# Substitutions in a minibinder against an Asp23/Gls24 family protein

The target is an Asp23/Gls24 family envelope stress response protein from Bacillaceae.

Target sequence: MALKMRRSVVGMVRKSLENGSLYIKNDVLAMIASICAEETEGVTIVSGLKDGVSSILHRNFHKNGITVIEEEEGIALEVKIAVEYGLEIKKTCERLQQAILHEIKSMTDISVSSLTIKVEGLTNSKVLVTN

Starting binder: EEEEIEEERRQLRRLRLVLKYLREERIQFEEAIIEKEDGIIVIKITIRGDRYILRITADGVVIYDDDNGNIWIFLPVQ

Modelled complex:
Amino acid sequence: MALKMRRSVVGMVRKSLENGSLYIKNDVLAMIASICAEETEGVTIVSGLKDGVSSILHRNFHKNGITVIEEEEGIALEVKIAVEYGLEIKKTCERLQQAILHEIKSMTDISVSSLTIKVEGLTNSKVLVTN
Amino acid sequence: EEEEIEEERRQLRRLRLVLKYLREERIQFEEAIIEKEDGIIVIKITIRGDRYILRITADGVVIYDDDNGNIWIFLPVQ
Repeated sequence: MALKMRRSVVGMVRKSLENGSLYIKNDVLAMIASICAEETEGVTIVSGLKDGVSSILHRNFHKNGITVIEEEEGIALEVKIAVEYGLEIKKTCERLQQAILHEIKSMTDISVSSLTIKVEGLTNSKVLVTN
Repeated sequence: EEEEIEEERRQLRRLRLVLKYLREERIQFEEAIIEKEDGIIVIKITIRGDRYILRITADGVVIYDDDNGNIWIFLPVQ
């Protein structure tokens, strides 16, 4: 009868599946989106441009460029990216959007009510950010 | 950190397989909590009142029977 405590109100998303109740921490959801971005051609995650780029890519920082917002029936996502120079920005964002939505739905069955992709800049294959 | 990104990609792939297995085999569970502990994805799952801890590592998935202290190794089949 008694299950583990329900201590997470913030930072964990609940999904009732046919075969049980699934709880996923926002860190994991952000990691899923981050890996989708890494696998999408021409996309680079951008986190904390004003704070320096390399220091933000340390362990456990996948969520820094990705925001997960819990909602009643799912989540809202915000992903900050740079797009490779020469690619069509809209089509590139659409490919990323489809990849994230598909992966989260297929893995967790969690609904994404909104997915905002913010393009923060452009990249070159040799140079991402010049300081 | 290219090595760290590759490790996370492998962990995500293994997580996907575990979740797929639970779904396709229709494994009934009361609660499954998916989180990161010390850089490792961990699934804390309760089945018929027994708690299990699944650690998704680079080498595979390690299952502990938390209530009985037994250790089970669930190696992915390629």

The effect of each sequence change is inferred from modelling, so structures and outcomes alike are computed rather than measured.

## The first strand and the helix

In step 1, making p.Ile33Leu/p.Lys36Pro in the binder raises predicted binding. Leu33 keeps the strand's contacts with target Met12 and Tyr23. Lys36 lay against target Met31, whereas Pro36 meets target Lys25 and Asp27, and binder Glu35 now reaches target Met12. Proline may steady this end of the strand, though neither substitution is tested alone. This design becomes the running best.

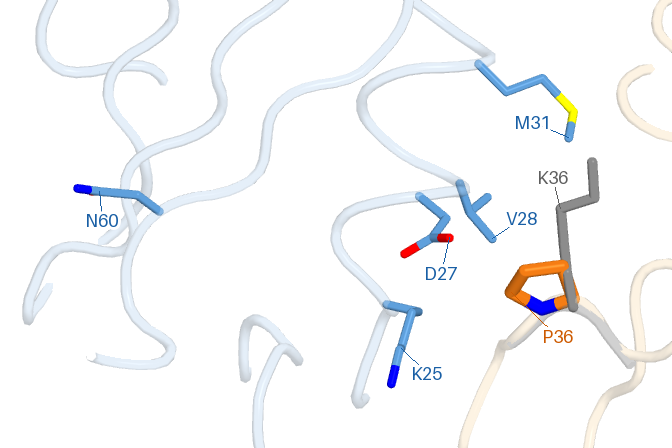
Binder p.Lys36Pro near target Lys25, Asp27 and Met31, with the old side chain gray, the new one orange and target residues blue. Only one of the repeated predictions is pictured each time, with dashes for its possible hydrogen bonds; only those that persist from model to model count as bonds in the text.

Upon p.Leu22Ala/p.Leu33Phe in step 2, the complex is predicted to form about as readily. Binder position 22, in the helix, loses its hydrogen bond to target Asn19. Phe33 adds target Arg7 to the Met12 and Tyr23 contacts, but binder Lys44 also comes near that like-charged arginine. Gains and losses may cancel, and the running best is unchanged.

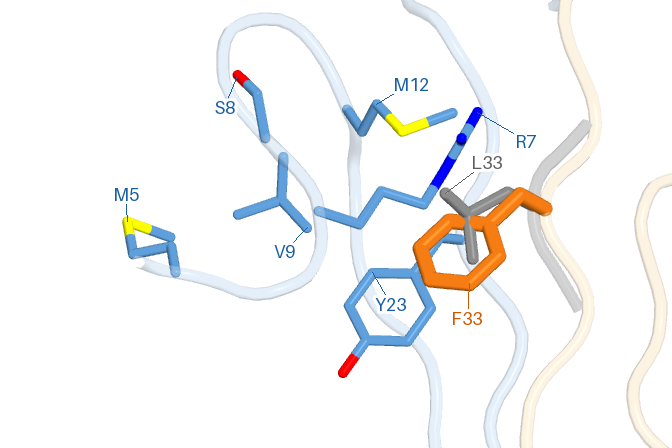
Binder p.Leu33Phe near target Arg7, Met12 and Tyr23.

In step 3, p.Ile5Val/p.Leu12Thr/p.Ile73Gly is likely an improvement. In the helix, Val5 still rests on target Glu38. Thr12 keeps target Ile32 but gives up leucine's contacts with Met31 and Ile35, while binder Leu19 gains contact with target Met107. Position 73, in the fifth strand, has no lasting target contact in either form. The contacts do not readily explain the gain. All three substitutions are carried forward.

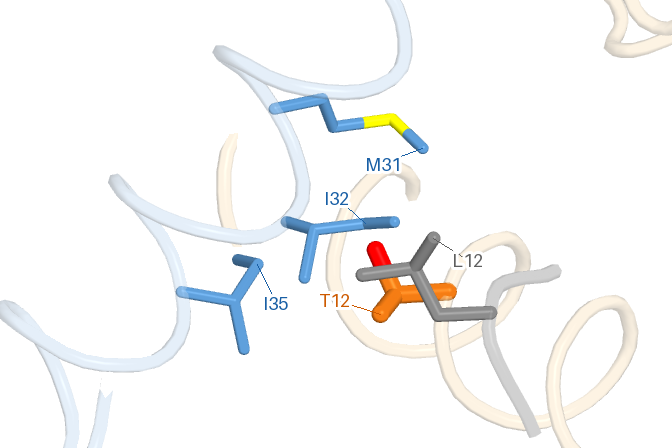
Binder p.Leu12Thr near target Met31, Ile32 and Ile35.

If p.Thr12Phe/p.Ile34Tyr/p.Pro36Ser is made in step 4, predicted binding falls sharply, and the model cannot place the binder reliably. Ile34 had pressed against target Leu22, Ile24 and Val28 while pairing its backbone with target Tyr23 and Lys25. Tyrosine may be too large for that site, as may phenylalanine beside target Ile32. Serine also removes the proline ring next to target Lys25. The running best stands.

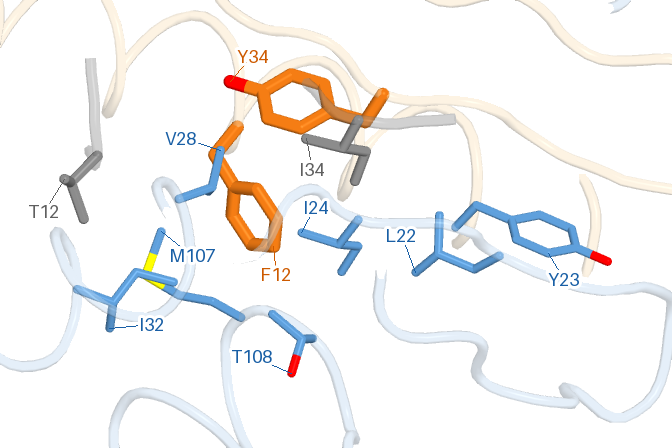
Binder p.Ile34Tyr and p.Thr12Phe near target Leu22, Ile24, Val28 and Ile32.

## The loop and the paired strand

Upon p.Ile27Ser/p.Phe29His/p.Leu33Tyr in step 5, the modelled complex forms far less readily, with no dependable arrangement. In the binder's loop, Ile27 and Phe29 had hydrogen-bonded to target Asn19, and Phe29 had covered target Asn19, Gly20 and Ser21. More polar side chains may unsettle this loop. Tyr33 differs from the tolerated phenylalanine only by a hydroxyl, which makes the loop the likelier cause. The variant is dropped.

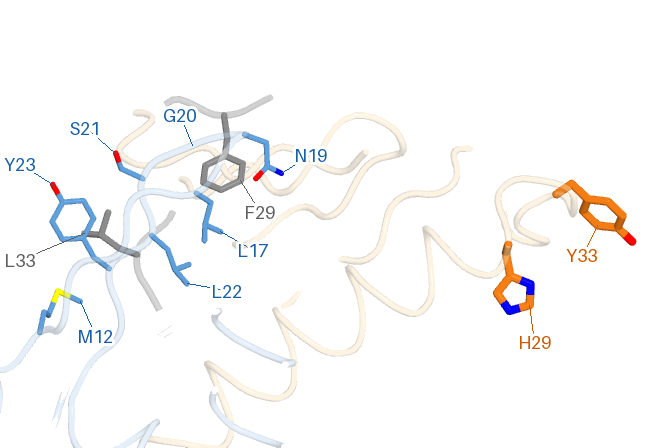
Binder p.Phe29His and p.Leu33Tyr, laid onto the earlier pose, near target Met12, Asn19, Gly20 and Tyr23.

In step 6, p.Glu30Ile/p.Ala32Ser/p.Glu35Met is likely a major setback, leaving the binder's position uncertain. Glu30 and Ala32 had paired with the target backbone at Ser21, and Ala32 also at Tyr23. Glu35 had lain against target Met12 and Lys25. Backbone bonds need no particular side chain, so the loss may reflect altered strand packing or removal of an acid near the lysine. Nothing is kept.

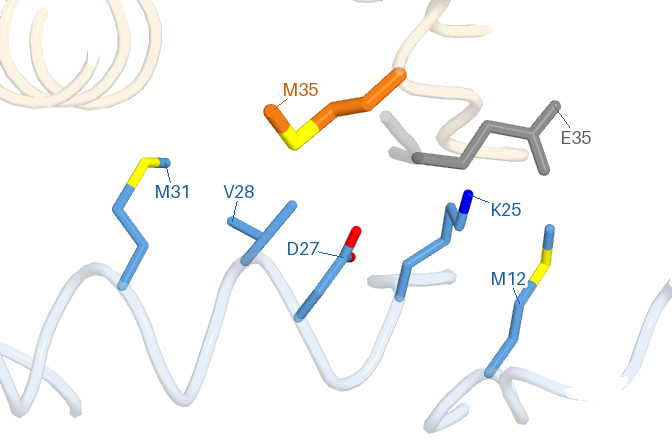
Binder p.Glu35Met near target Met12 and Lys25.

If p.Glu31Asp/p.Glu35Arg/p.Pro36Glu is made in step 7, predicted binding goes down. Asp31 still touches target Tyr23, and Arg35 still touches target Met12 and Lys25. Glu36, however, loses proline's packing and puts a negative charge near target Asp27. That repulsion, perhaps with arginine's positive charge beside the lysine, may account for the decline. The running best remains.

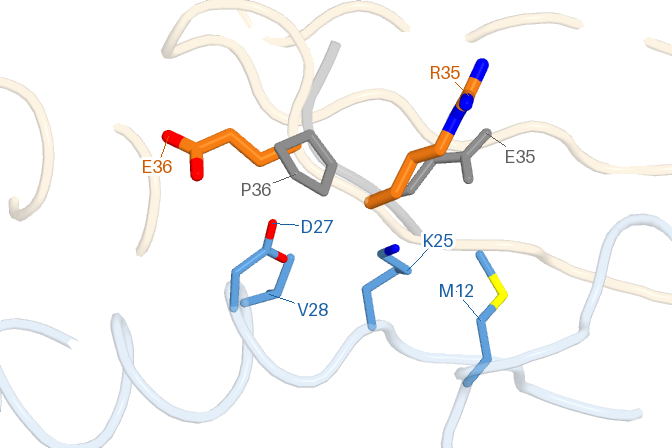
Binder p.Pro36Glu and p.Glu35Arg near target Met12, Lys25 and Asp27.

## The helix together with the loop and strand

Upon p.Glu8Gln/p.Phe29Ile/p.Ala32Lys in step 8, the complex is predicted to form much less readily and has no well-defined geometry. Glu8 had touched target Met31 and formed a salt bridge with target Lys63, which neutral glutamine cannot reproduce. Ile29 removes the aromatic ring by target Gly20, and Lys32 brings a long, charged side chain into the paired strand. Any of these could contribute, and none is kept.

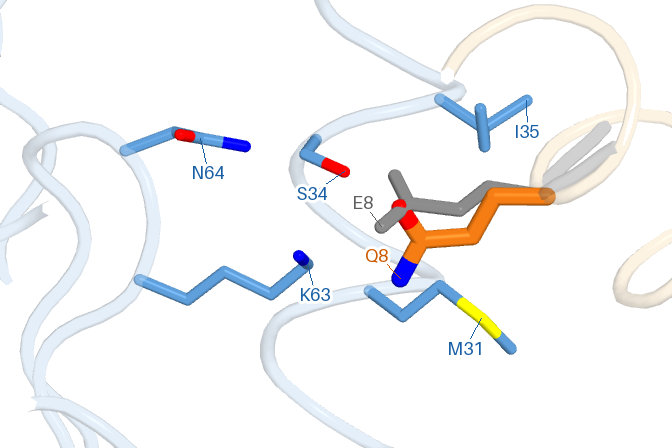
Binder p.Glu8Gln, laid onto the earlier pose, near target Met31 and Lys63.

In step 9, p.Arg9Val/p.Phe29Leu is likely a large setback, with no reliable docking. Arg9 had lain along target Ile35 and formed a salt bridge with target Glu39, and valine offers neither its reach nor its charge. Leucine keeps position 29 hydrophobic but may not replace a flat ring against target Asn19 to Ser21. The pair is discarded.

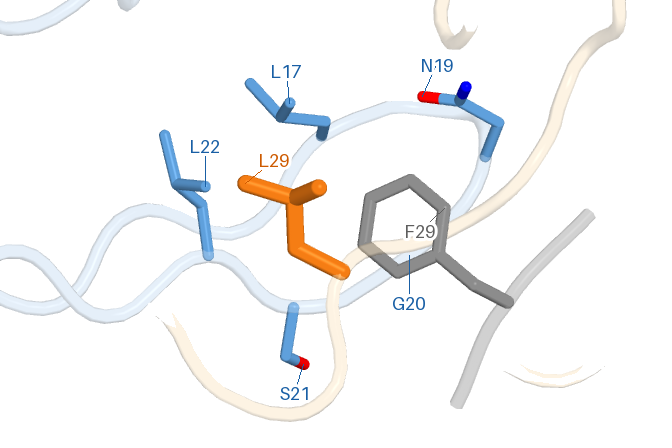
Binder p.Phe29Leu, laid onto the earlier pose, near target Asn19, Gly20 and Ser21.

If p.Glu8Pro/p.Ala32Lys/p.Ile34Met is made in step 10, predicted binding drops steeply and the placement becomes unreliable. Proline removes the charge facing target Lys63 and tends to break helices. Lys32 may crowd the strand pairing, and flexible methionine may fit target Leu22, Ile24 and Val28 less well than branched isoleucine. The running best is retained.

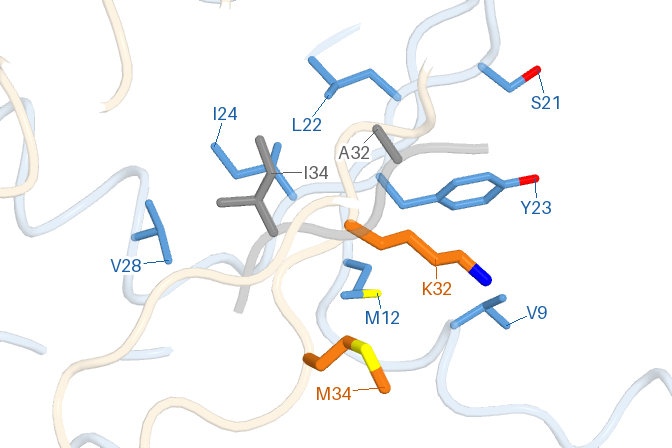
Binder p.Ile34Met and p.Ala32Lys, laid onto the earlier pose, near target Ser21, Leu22, Ile24 and Val28.

Upon p.Leu15Asn/p.Leu19Lys/p.Phe29Leu in step 11, the modelled complex forms far less readily, without a settled orientation. Both helix leucines had rested on target Met107, a nonpolar partner that suits asparagine and lysine poorly. Phe29 is also replaced again, so the helix substitutions cannot be blamed alone. The variant is set aside.

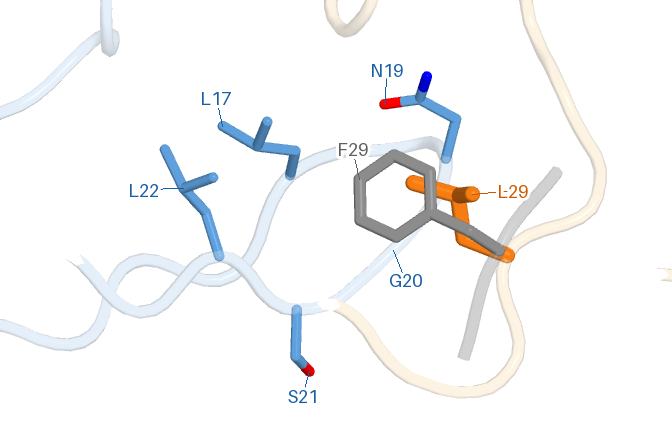
Binder p.Phe29Leu, laid onto the earlier pose, beside target Leu17 and Asn19 to Leu22.

In step 12, p.Thr12Gly/p.Ala32His is likely a severe setback, and no trustworthy complex emerges. Glycine removes the side chain that met target Ile32 and may loosen the helix. Histidine adds bulk where alanine lay close to target Ser21 and Tyr23. Neither is adopted.

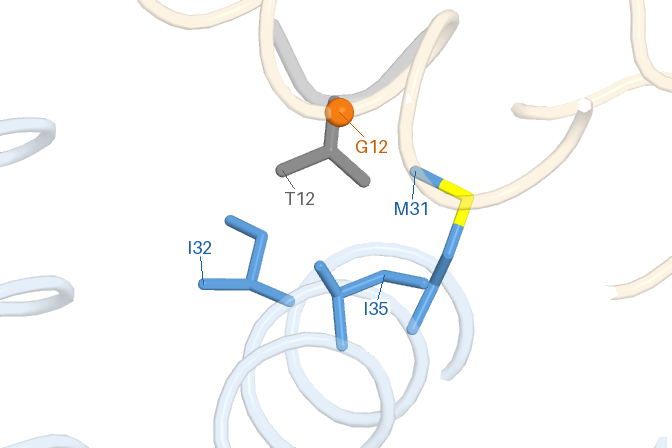
Binder p.Thr12Gly, laid onto the earlier pose, near target Met31, Ile32 and Ile35.

If p.Val5Arg/p.Phe29Lys is made in step 13, predicted binding falls greatly, with the binder's location unresolved. Arginine could in principle pair with target Glu38, which Val5 had touched. Lysine, though, removes the loop's aromatic ring, a loss shared with several earlier variants and the more plausible cause. The running best holds.

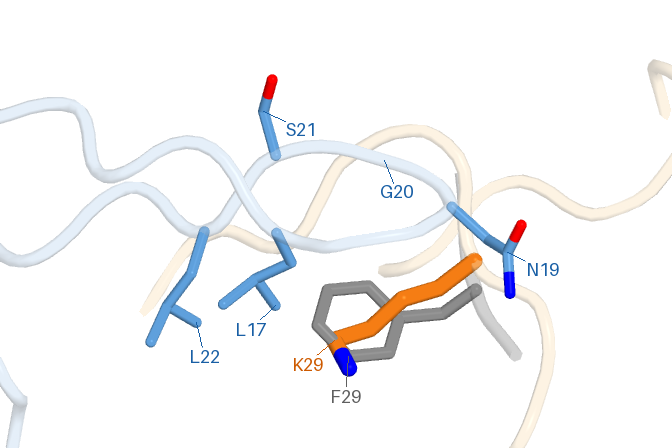
Binder p.Phe29Lys near target Asn19, Gly20 and Ser21.

Upon p.Leu22Gln/p.Gln28His in step 14, the complex is predicted to form much less readily and lacks a credible arrangement. Binder Leu22 had hydrogen-bonded to target Asn19, and Gln28 had leaned on the same residue. Alanine was tolerated at position 22, so the cause may be glutamine's polarity there or the histidine ring in the loop. Both are dropped.

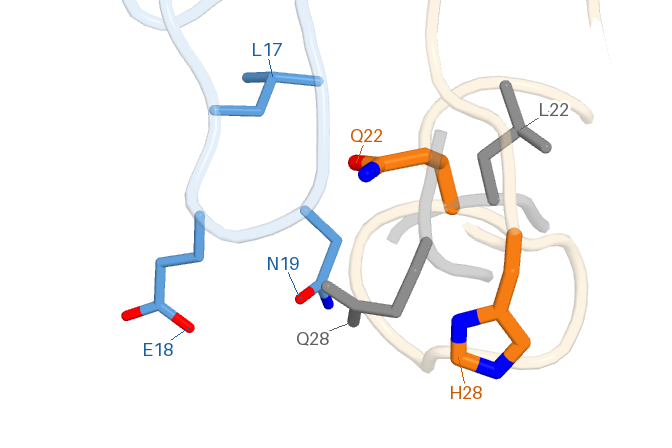
Binder p.Gln28His and p.Leu22Gln near target Leu17, Glu18 and Asn19.

In step 15, p.Leu19Ile/p.Glu31Gln is likely a major setback, with no dependable placement. Leu19 had met target Met107, and Glu31 target Tyr23. Isoleucine branches closer to the helix backbone and glutamine removes a charge, but these contacts do not explain so large an effect from such conservative changes. The running best is unchanged.

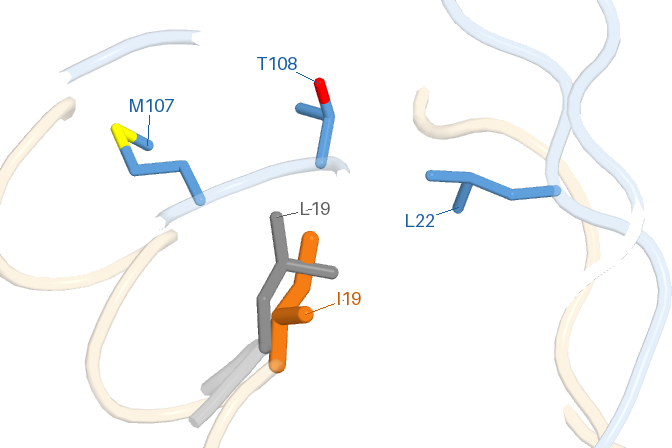
Binder p.Leu19Ile, laid onto the earlier pose, near target Leu22, Met107 and Thr108.

## The helix and its neighbours

If p.Glu8Leu/p.Arg9Trp is made in step 16, predicted binding goes down. Leu8 touches target Met31 and Ile35, while Trp9 lies on target Ile35 and Glu39 and hydrogen-bonds to the latter. Binder Thr12 shifts from target Ile32 to Met107, whose backbone gains a hydrogen bond from binder Arg23. The salt bridges to target Lys63 and Glu39 are both lost, and the new contacts apparently do not compensate. The pair is not kept.

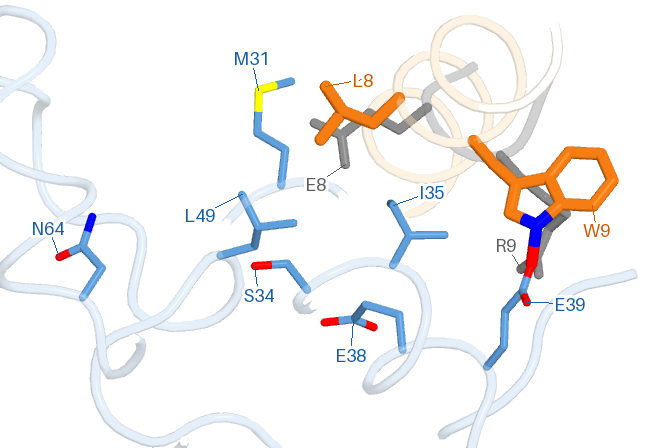
Binder p.Glu8Leu and p.Arg9Trp near target Met31, Ile35 and Glu39.

Upon p.Thr12Met/p.Ile27Asn/p.Ile34Tyr in step 17, the modelled complex forms far less readily and cannot be positioned with confidence. Methionine lengthens the side chain facing target Ile32, and asparagine makes the loop by target Asn19 more polar. As in step 4, Tyr34 may overfill the site at target Leu22, Ile24 and Val28. The running best stands.

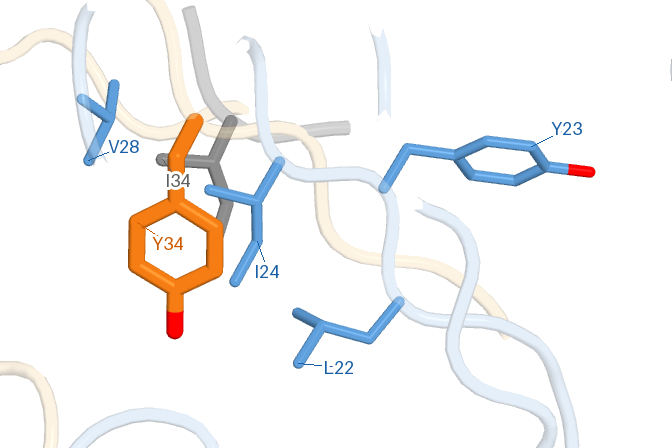
Binder p.Ile34Tyr near target Leu22, Tyr23, Ile24 and Val28.

In step 18, p.Leu22Ile/p.Trp72Leu is likely an improvement. Ile22 loses the hydrogen bond to target Asn19 and only grazes that residue. Position 72, in the fifth strand, has no persistent target contact before or after. The contacts do not explain the gain, which may arise within the binder's own fold. This design becomes the running best.

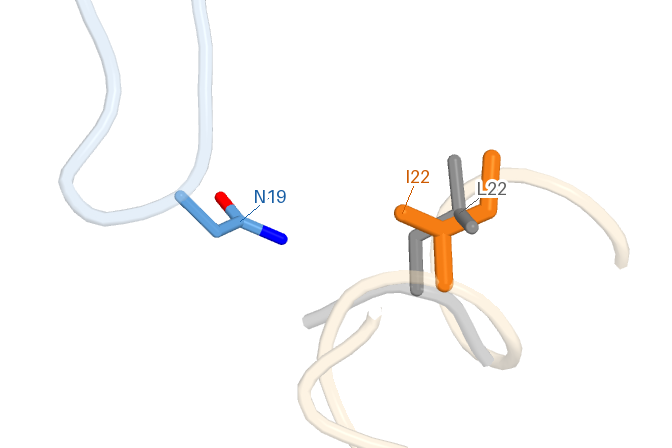
Binder p.Leu22Ile near target Asn19.

## The paired strand

If p.Ala32Gln/p.Glu35Ala is made in step 19, predicted binding falls sharply, and the model finds no convincing complex. Glutamine again enlarges the residue paired with target Ser21 and Tyr23, while alanine removes the long, acidic side chain that lay against target Lys25. Either could be responsible, and neither is kept.

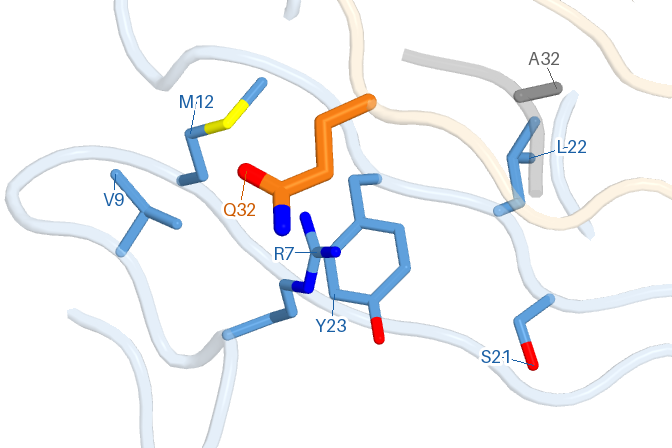
Binder p.Ala32Gln, laid onto the earlier pose, near target Ser21, Leu22 and Tyr23.

## The whole interface

The best design overall is that of step 18, which also carries the substitutions of steps 1 and 3. It is predicted to bind far better than the starting binder, and its interface is modelled with confidence.

Final binder: EEEEVEEERRQTRRLRLVLKYIREERIQFEEALIEPEDGIIVIKITIRGDRYILRITADGVVIYDDDNGNILGFLPVQ

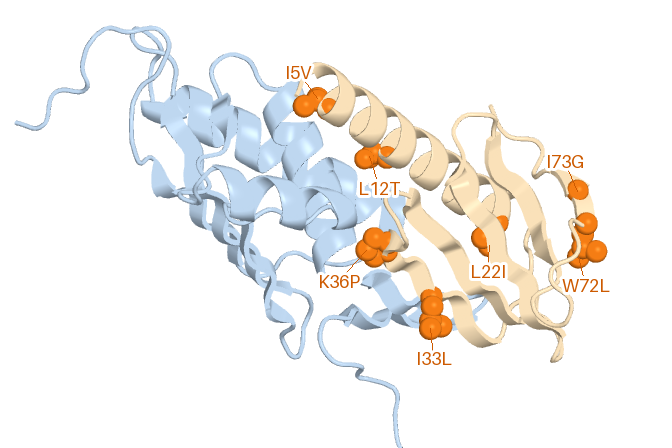
The final complex, with the target pale blue, the binder pale orange and side chains that differ from the start as orange spheres.

The predictions favor a binder whose loop and first strand follow target Asn19 to Lys25, with backbone pairing at binder positions 29, 30, 32 and 34. They favor aromatic Phe29, small Ala32 and branched, hydrophobic Ile34. Every variant replacing one of these three fares far worse, although always with other substitutions present. Position 33 accepts isoleucine, leucine or phenylalanine against target Met12 and Tyr23. Glu31 pairs with target Arg7 in the final model, and Glu35 and Pro36 suit the surface at target Lys25.

Along the helix, the predictions favor Glu8 opposite target Lys63, and Arg9 and Arg16 opposite target Glu39 and Glu103. They also favor keeping Leu15 and Leu19 on target Met107. Position 12 can be as small as threonine, and position 22 needs no hydrogen bond to the target. The changes to avoid appear to be added bulk at binder positions 32 and 34, loss of the ring at 29, an acid beside target Asp27, and trading the helix's salt bridges for hydrophobic contact.